# Nanobody mutants against a YwqK family antitoxin

Target, a Bacteroidia YwqK family antitoxin or possibly one domain of it: MRQLFLIVMMLSLGALEIAAQEIKETDGLFYREGQVYTGPYVTHYPDGTLKMEMTLKKGKKNGQVRLYFENGTLNEIRSYRMNEMHGKWEVYNADRVLISEARYKKGLKHGAWIIRNERGNLLYELHYKKGAKTGTWRSYDEQGTLINEREYKDKM

Starting nanobody: QVQLQESGGGLVQAGGSLRLSCAASGRVSVDTLFGWYRQAPGKERELVATILLSRLTIYADSVRGRFTIARDNAKNTVYLQMNSLNPEDTAVYYCNADDLFSDNEDDYDYWGQGTQVTVSS

Folding the sequences together gives this model.
Amino acid sequence: MRQLFLIVMMLSLGALEIAAQEIKETDGLFYREGQVYTGPYVTHYPDGTLKMEMTLKKGKKNGQVRLYFENGTLNEIRSYRMNEMHGKWEVYNADRVLISEARYKKGLKHGAWIIRNERGNLLYELHYKKGAKTGTWRSYDEQGTLINEREYKDKM
Amino acid sequence: QVQLQESGGGLVQAGGSLRLSCAASGRVSVDTLFGWYRQAPGKERELVATILLSRLTIYADSVRGRFTIARDNAKNTVYLQMNSLNPEDTAVYYCNADDLFSDNEDDYDYWGQGTQVTVSS
């Protein structure tokens, strides 16, 4: 009875694997069985740990793409709206330190951009509006001393 | 005031490797953001990789894990190590430099003339 149950479960799992067709990316669109795909999509490292997860809508990246280090910690967040860069973009090192904070709007650099060293100390404070440099830009040394400051005037 | 010279392009078989170099001449500050971009026939120029402060890197999704950008500050040279090449990597590769705190607000971006990479199947 238990051996028959295990065989049925293994056959059922195999059938599910056959029915779950591979998702493929071609020219920036994701397809399953030749059709644009809507739903979750994940990839794994060879050891089976989670590598990348995203949500697709009509074959396009929509929402956050999350990338992980092989040790399972978050590496990157990349935000999209229908394949267009939109929202927060963040980079972490393998010790869970946030080293880059950025934002995009309609595919263009936008808002505050904060860059840190591997210990999390501030190195750059940058600002963009519609892809152009704007506002007060600052850089710092590794001890936190301001080393450069510049004001960029809005071009638009 | 900055000139960029790319080299290291060529023809390579799929699965092969190439190393591109971008030598910068003129004044290059520590606050310069270097990047590699590529343009295939009939497509828009796209980001491949950037580097700031010799270690703060960003890669396009399509090249992550295969390409590595590095900067040698002593030589004012930026490299792109390209491994596991496939035919979709065929393009002209351009080096870019953006001095984040340049005195010249209107001309912060500098581009090389490009180097062809062709990956045969």

The site lies largely on the target's strands. Binder CDR1 and CDR2 meet target Tyr124, CDR3 lies along Trp137 and Arg150, and the framework reaches Lys61, Glu76 and Arg78. Numbering runs sequentially along each chain, without an antibody scheme.

All structures here are models, and the effects on binding are computed estimates that no experiment has tested. Every mutation is in the binder, and each mutant is compared with the template, the best design up to that point.

## CDR1 and CDR3

What do Leu33→Glu in CDR1 and Asp99→Pro in CDR3 do?

Prediction: The pair is predicted to boost binding. Leu33 has no steady partner, whereas Glu33 forms a salt bridge with target Lys109. Asp99 only grazes target Lys133, while Pro99 makes a backbone hydrogen bond to it, although binder Tyr108 stops packing there. The new charge pair may help, as may proline's stiffening of the loop. Both mutations enter the template.

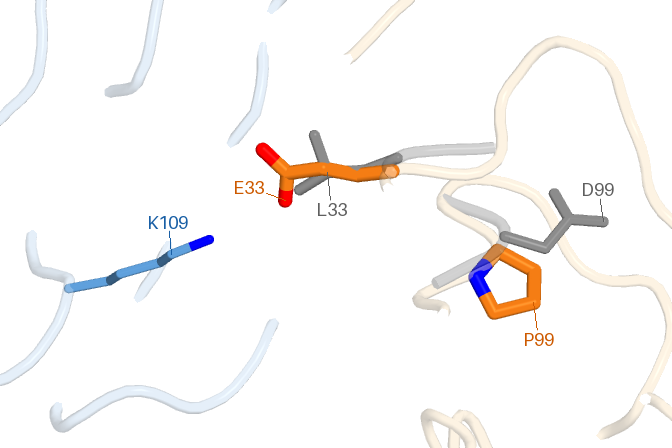
Leu33→Glu and Asp99→Pro with target Lys109, showing old side chains in gray, new ones in orange and target residues in blue. The close-ups each come from a single predicted structure, whose polar contacts are dashed; a bond that most other predictions lack is treated as absent in the text.

What follows from Val30→Glu in CDR1 with Ser102→Asp in CDR3?

Prediction: Binding is expected to stay about the same. Val30 makes no lasting contact, and Glu30 merely brushes target Tyr124. Asp102 keeps serine's backbone hydrogen bond to target Arg150, but its negative charge yields no salt bridge. The template stands.

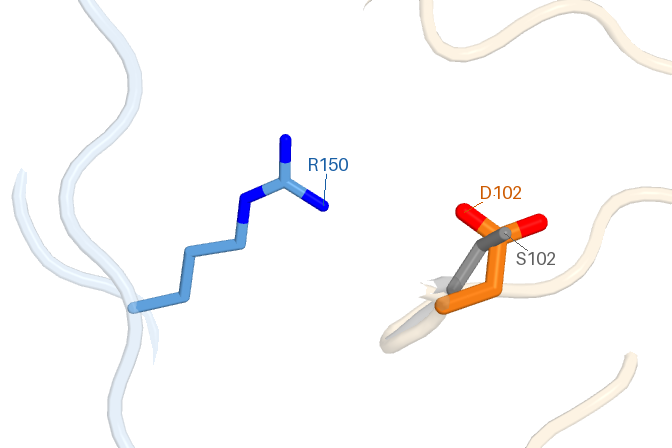
Ser102→Asp beside target Arg150.

## CDR2 and its neighboring loops

How does Leu53→Gly in CDR2 fare alongside Ser102→Asp?

Prediction: This mutant is predicted to diminish binding and is set aside. Leu53 rests against target Tyr124, which glycine, lacking a side chain, hardly reaches. Asp102 retains the backbone bond to target Arg150, but the links from Glu33 to target Lys109 and Pro99 to target Lys133 disappear. Since the previous mutant tolerates Asp102, glycine is the likelier cause.

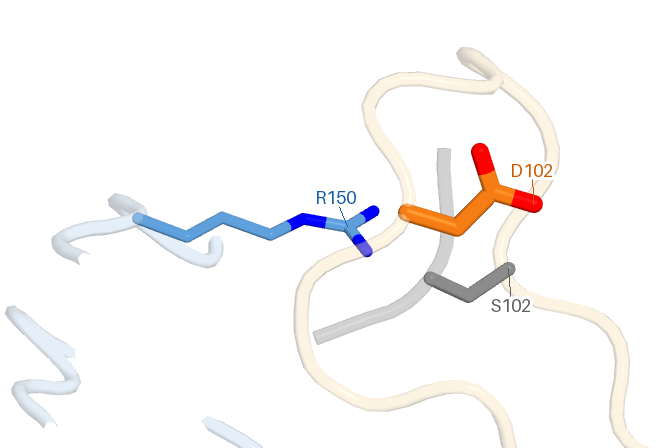
Ser102→Asp with target Arg150.

And if Leu53→Gly comes with Thr32→Phe in CDR1?

Prediction: The models again indicate diminished binding, so the template stays. Neither threonine nor phenylalanine at 32 finds a steady partner. Gly53 gives up the packing on target Tyr124, and Pro99 again loses its backbone bond, while binder Arg55 settles against target Leu123. Together, the glycine mutants suggest that position 53 needs a side chain to cover the tyrosine ring.

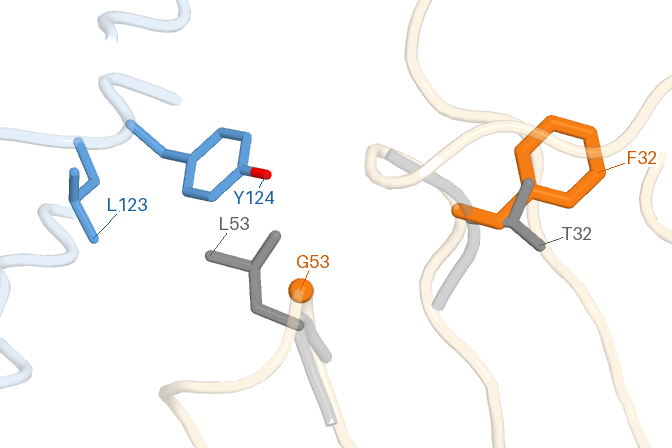
Leu53→Gly and Thr32→Phe near target Leu123 and Tyr124.

## The CDR3 contact patch and CDR2

What happens with Leu56→Glu in CDR2 and Leu100→Val in CDR3?

Prediction: Computed binding is sharply diminished, and neither mutation is kept. Leu56 lightly touches target Ile99 and Ile115; Glu56 packs on Ile99, putting a charge against a nonpolar side chain. Val100 keeps leucine's contact with target Trp137 and backbone bond to Tyr152, but falls short of Tyr124. Binder Leu52 also leaves that tyrosine. Either poor charge placement or thinner packing could be responsible.

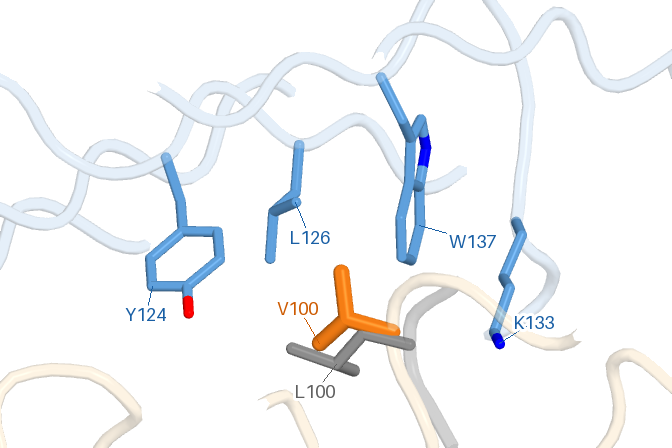
Leu100→Val among target Tyr124, Leu126, Lys133 and Trp137.

What is the effect of Phe101→Tyr and Glu105→Asp, both in CDR3?

Prediction: They are predicted to diminish binding greatly and are dropped. In the template, Phe101 nestles among target Tyr124, Trp137, Arg138, Ser139 and Asn148, while Glu105 just reaches Arg150. The mutant cannot be placed reliably, so its contacts are unknown. An added hydroxyl may fit poorly in the phenylalanine's close surroundings.

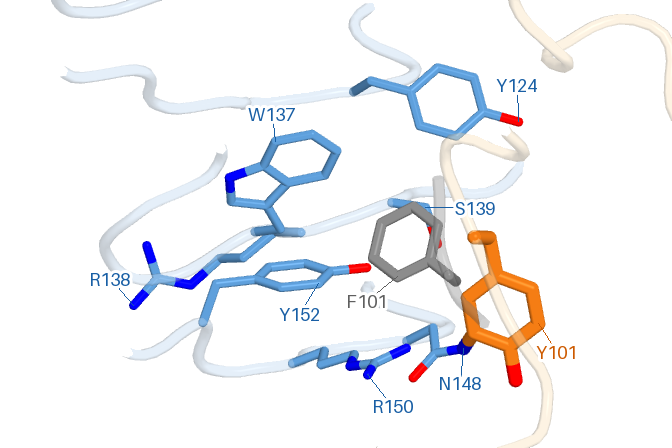
Phe101→Tyr with target Tyr124, Trp137, Arg138, Ser139 and Asn148.

How does the design respond to Leu53→Met in CDR2 and Asp98→Asn in CDR3?

Prediction: Modeled binding is essentially unchanged, as is the template. Methionine, another sizable nonpolar residue, takes over leucine's packing on target Tyr124. Asn98 replaces aspartate's salt bridge to target Lys133 with a hydrogen bond, suggesting that the charge here is dispensable.

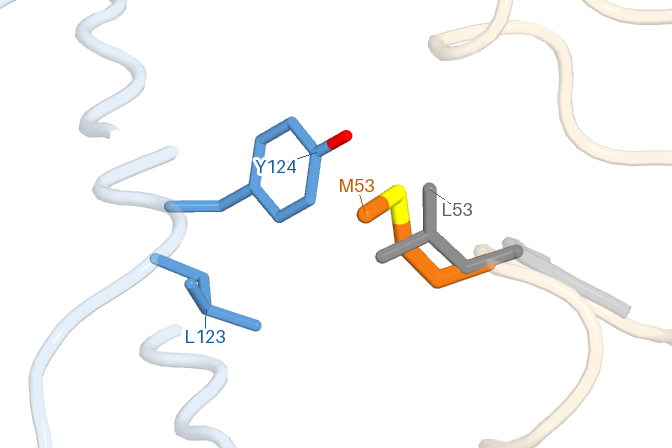
Leu53→Met beside target Leu123 and Tyr124.

## Polar positions in CDR3 and CDR2

What comes of Asp98→Gln with Asp107→Glu in CDR3?

Prediction: No clear change in binding is expected. Gln98 abandons the salt bridge to target Lys133 and only skims Lys109. The longer Glu107 keeps aspartate's packing on target Tyr152 and adds salt bridges to Lys133 and Arg150. Gains and losses may cancel, and the template is retained.

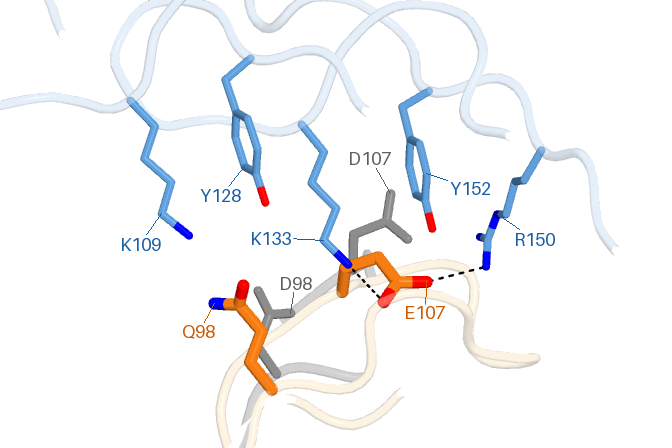
Asp98→Gln and Asp107→Glu near target Lys109, Lys133, Arg150 and Tyr152.

What about Ser102→Thr and Asn104→Thr in CDR3?

Prediction: The estimate for binding holds level, and neither is adopted. Thr102 hydrogen bonds to target Arg150, as serine does through a backbone bond. Thr104 gains a backbone bond to that arginine, which Asn104 scarcely meets. Meanwhile, framework Lys43 loses its salt bridge to target Asp27. This stretch of loop seems to accept different small polar residues.

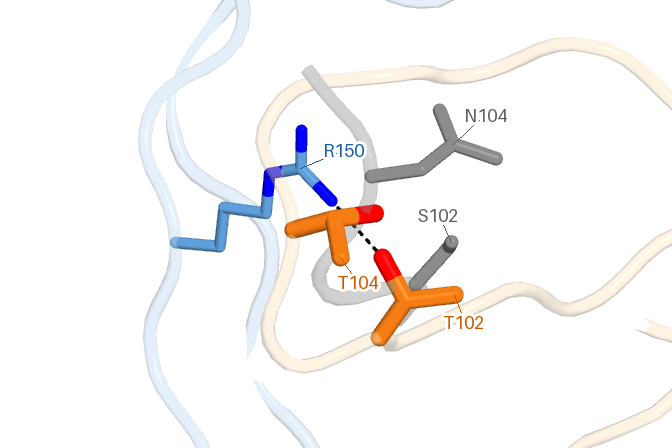
Ser102→Thr and Asn104→Thr beside target Arg150.

Where do Leu53→Met and Arg55→Asn in CDR2 lead?

Prediction: Binding is predicted to remain much the same, so the template carries on. Asn55 loses arginine's salt bridges to target Glu118 and Glu142. Met53 now only grazes target Tyr124, and binder Leu52 moves from that ring to Ile115. New contacts, from binder Asp31 to target Asn148 and binder Leu56 to target Val91, may compensate.

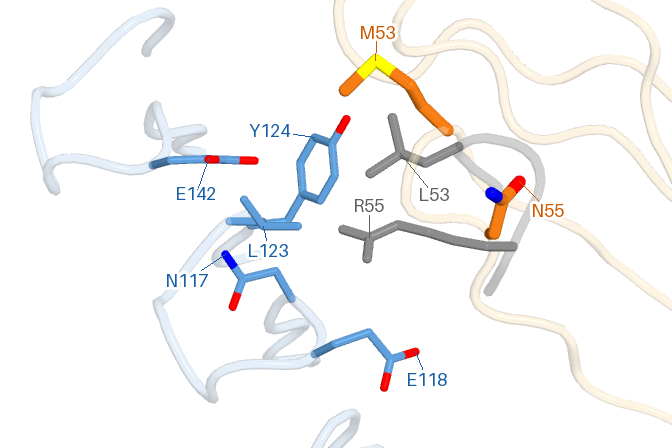
Leu53→Met and Arg55→Asn near target Glu118, Tyr124 and Glu142.

## Residues facing Tyr124 and Trp137

What do Asp98→Trp and Phe101→Asn do in CDR3?

Prediction: The computed result is severely diminished binding, and both are discarded. No dependable bound arrangement emerges. Tryptophan cannot reproduce Asp98's salt bridge to target Lys133, and small, polar asparagine is unlikely to replace Phe101's ring against target Tyr124 and Trp137. Other mutants tolerate losing Asp98, which casts suspicion on Asn101, though tryptophan's bulk could also matter.

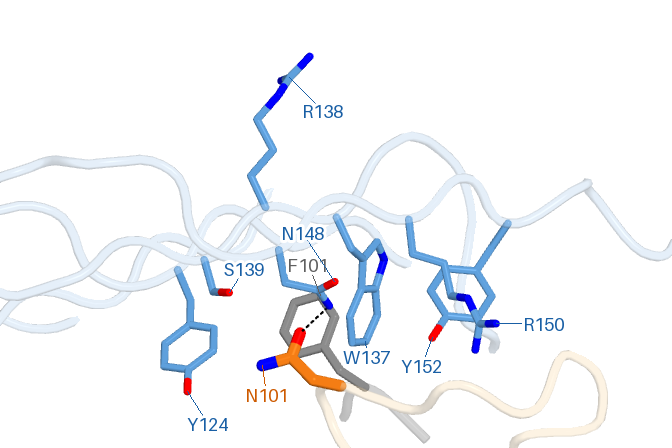
Phe101→Asn with target Tyr124, Trp137, Arg138, Ser139 and Asn148.

How do Leu56→Ser in CDR2 and Leu100→Asp in CDR3 fare?

Prediction: This pair is expected to diminish binding steeply, leaving the template in place. The model finds no trustworthy position for the binder. Leu56 has only light contacts to lose, with target Ile99 and Ile115, whereas Leu100 packs on Tyr124 and Trp137. Placing a charged carboxylate against those rings would probably be costly.

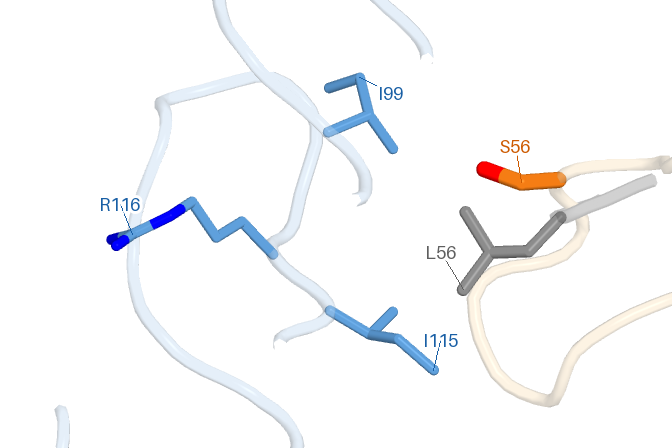
Leu56→Ser near target Ile99, Ile115 and Arg116, with the mutant laid onto the template's pose.

What results from Leu53→Phe in CDR2 with Phe101→Tyr in CDR3?

Prediction: Binding is greatly diminished in the model, and the mutant goes no further. Phe53 keeps leucine's contact with target Tyr124 and adds Ile115, while binder Leu52 loses Tyr124. Tyr101 packs on target Asn148 and Arg150 but leaves phenylalanine's partners Tyr124, Trp137, Arg138 and Ser139. Both tyrosine mutants fare badly, suggesting that the hydroxyl is poorly accommodated, though neither tests it alone.

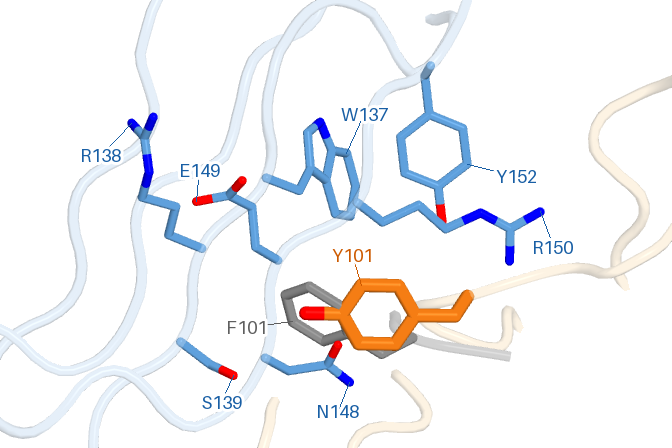
Phe101→Tyr among target Trp137, Arg138, Ser139, Asn148 and Arg150.

## The far end of CDR2, and CDR3

What is the outcome of Leu56→His and Tyr59→Gly in CDR2?

Prediction: These mutations are predicted to diminish binding and are not kept. The binder shifts, with His56 packing on target Trp89 and Trp113 in place of leucine's light contacts with Ile99 and Ile115. Gly59 loses tyrosine's backbone hydrogen bond to target Arg78, and framework Asp61 loses its salt bridge there. Glycine's flexibility may loosen this edge, or histidine may draw the loop away.

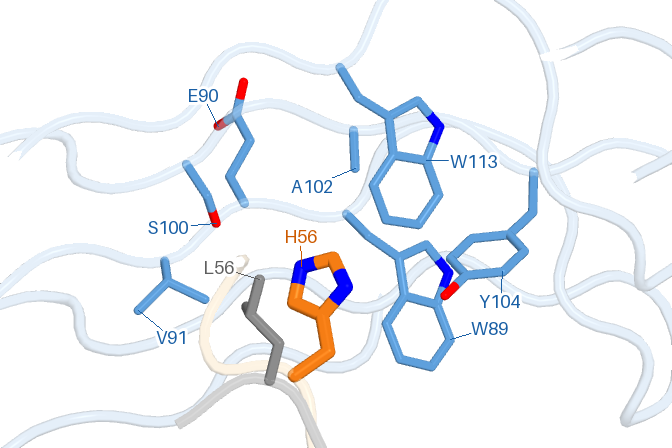
Leu56→His near target Trp89, Val91 and Trp113, with the old binder laid onto the new pose.

How does the binder take Tyr59→Glu in CDR2 and Leu100→Phe in CDR3?

Prediction: A boost in binding is predicted. Glu59 preserves tyrosine's backbone bond to target Arg78. Phe100 keeps leucine's packing on target Tyr124 and Trp137 and its backbone bond to Tyr152, while also reaching Leu126. Neighboring Phe101 gains contact with target Glu149 and Arg150. The larger ring plausibly fills this nonpolar patch more completely. Both mutations join the template.

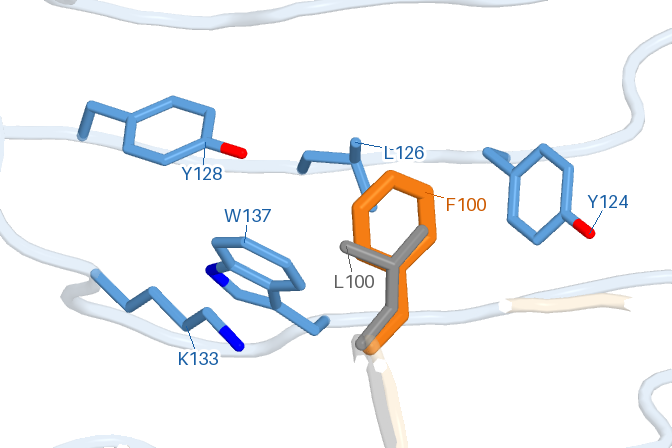
Leu100→Phe among target Tyr124, Leu126, Lys133 and Trp137.

What happens with Phe100→Leu and Ser102→Asp in CDR3?

Prediction: The models point to diminished binding, so the template stays. Leu100 holds on to target Trp137 and Tyr152 but loses Tyr124 and Leu126, and binder Arg55 loses its salt bridge to target Glu118. Asp102 makes a backbone bond to target Arg150, which serine barely meets in this template. With Glu59 still present and Asp102 tolerated in an earlier mutant, the loss probably reflects the missing ring.

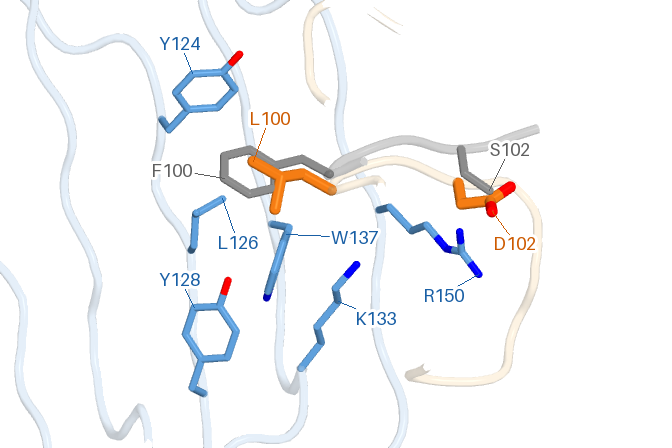
Phe100→Leu and Ser102→Asp near target Tyr124, Leu126, Trp137 and Arg150.

## The whole interface

The best design carries Leu33→Glu, Tyr59→Glu, Asp99→Pro and Leu100→Phe. It is predicted to bind far better than the starting nanobody, with moderate confidence in the modeled interface.

Its sequence: QVQLQESGGGLVQAGGSLRLSCAASGRVSVDTEFGWYRQAPGKERELVATILLSRLTIEADSVRGRFTIARDNAKNTVYLQMNSLNPEDTAVYYCNADPFFSDNEDDYDYWGQGTQVTVSS

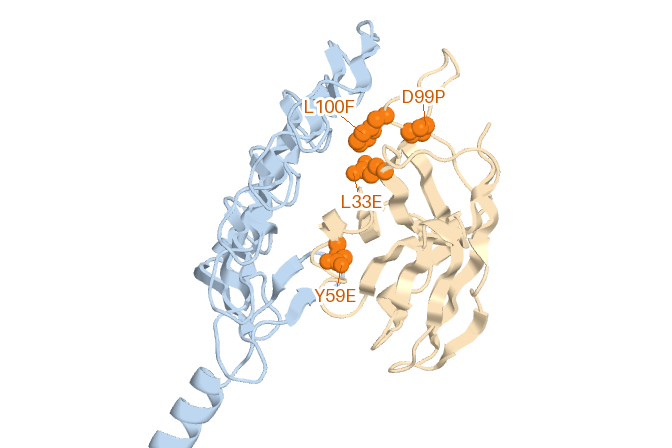
The final complex, with the target in pale blue, the binder in pale orange and side chains that differ from the start as orange spheres.

What does this target want from a binder?

Above all, the predictions favor nonpolar packing around target Tyr124 and Trp137. Phenylalanine is preferred at binder positions 100 and 101, supported by a sizable nonpolar residue such as leucine or methionine at 53. Leu56 lies against target Val91, Ile99 and Ile115, and no mutant with a polar replacement there matches it.

Around that core, the favored design pairs binder Glu33 with target Lys109, Asp61 with target Lys61 and Arg78, and Arg64 with target Glu76. Binder Glu59 and Pro99 make backbone hydrogen bonds to target Arg78 and Lys133. Binder positions 55, 98, 102, 104 and 107 appear to allow some polar substitutions, and extra salt bridges do not guarantee a predicted boost.

Although mutations always come in pairs here, the predictions argue against glycine at 53 or 59, valine or aspartate at 100, and tyrosine or asparagine at 101.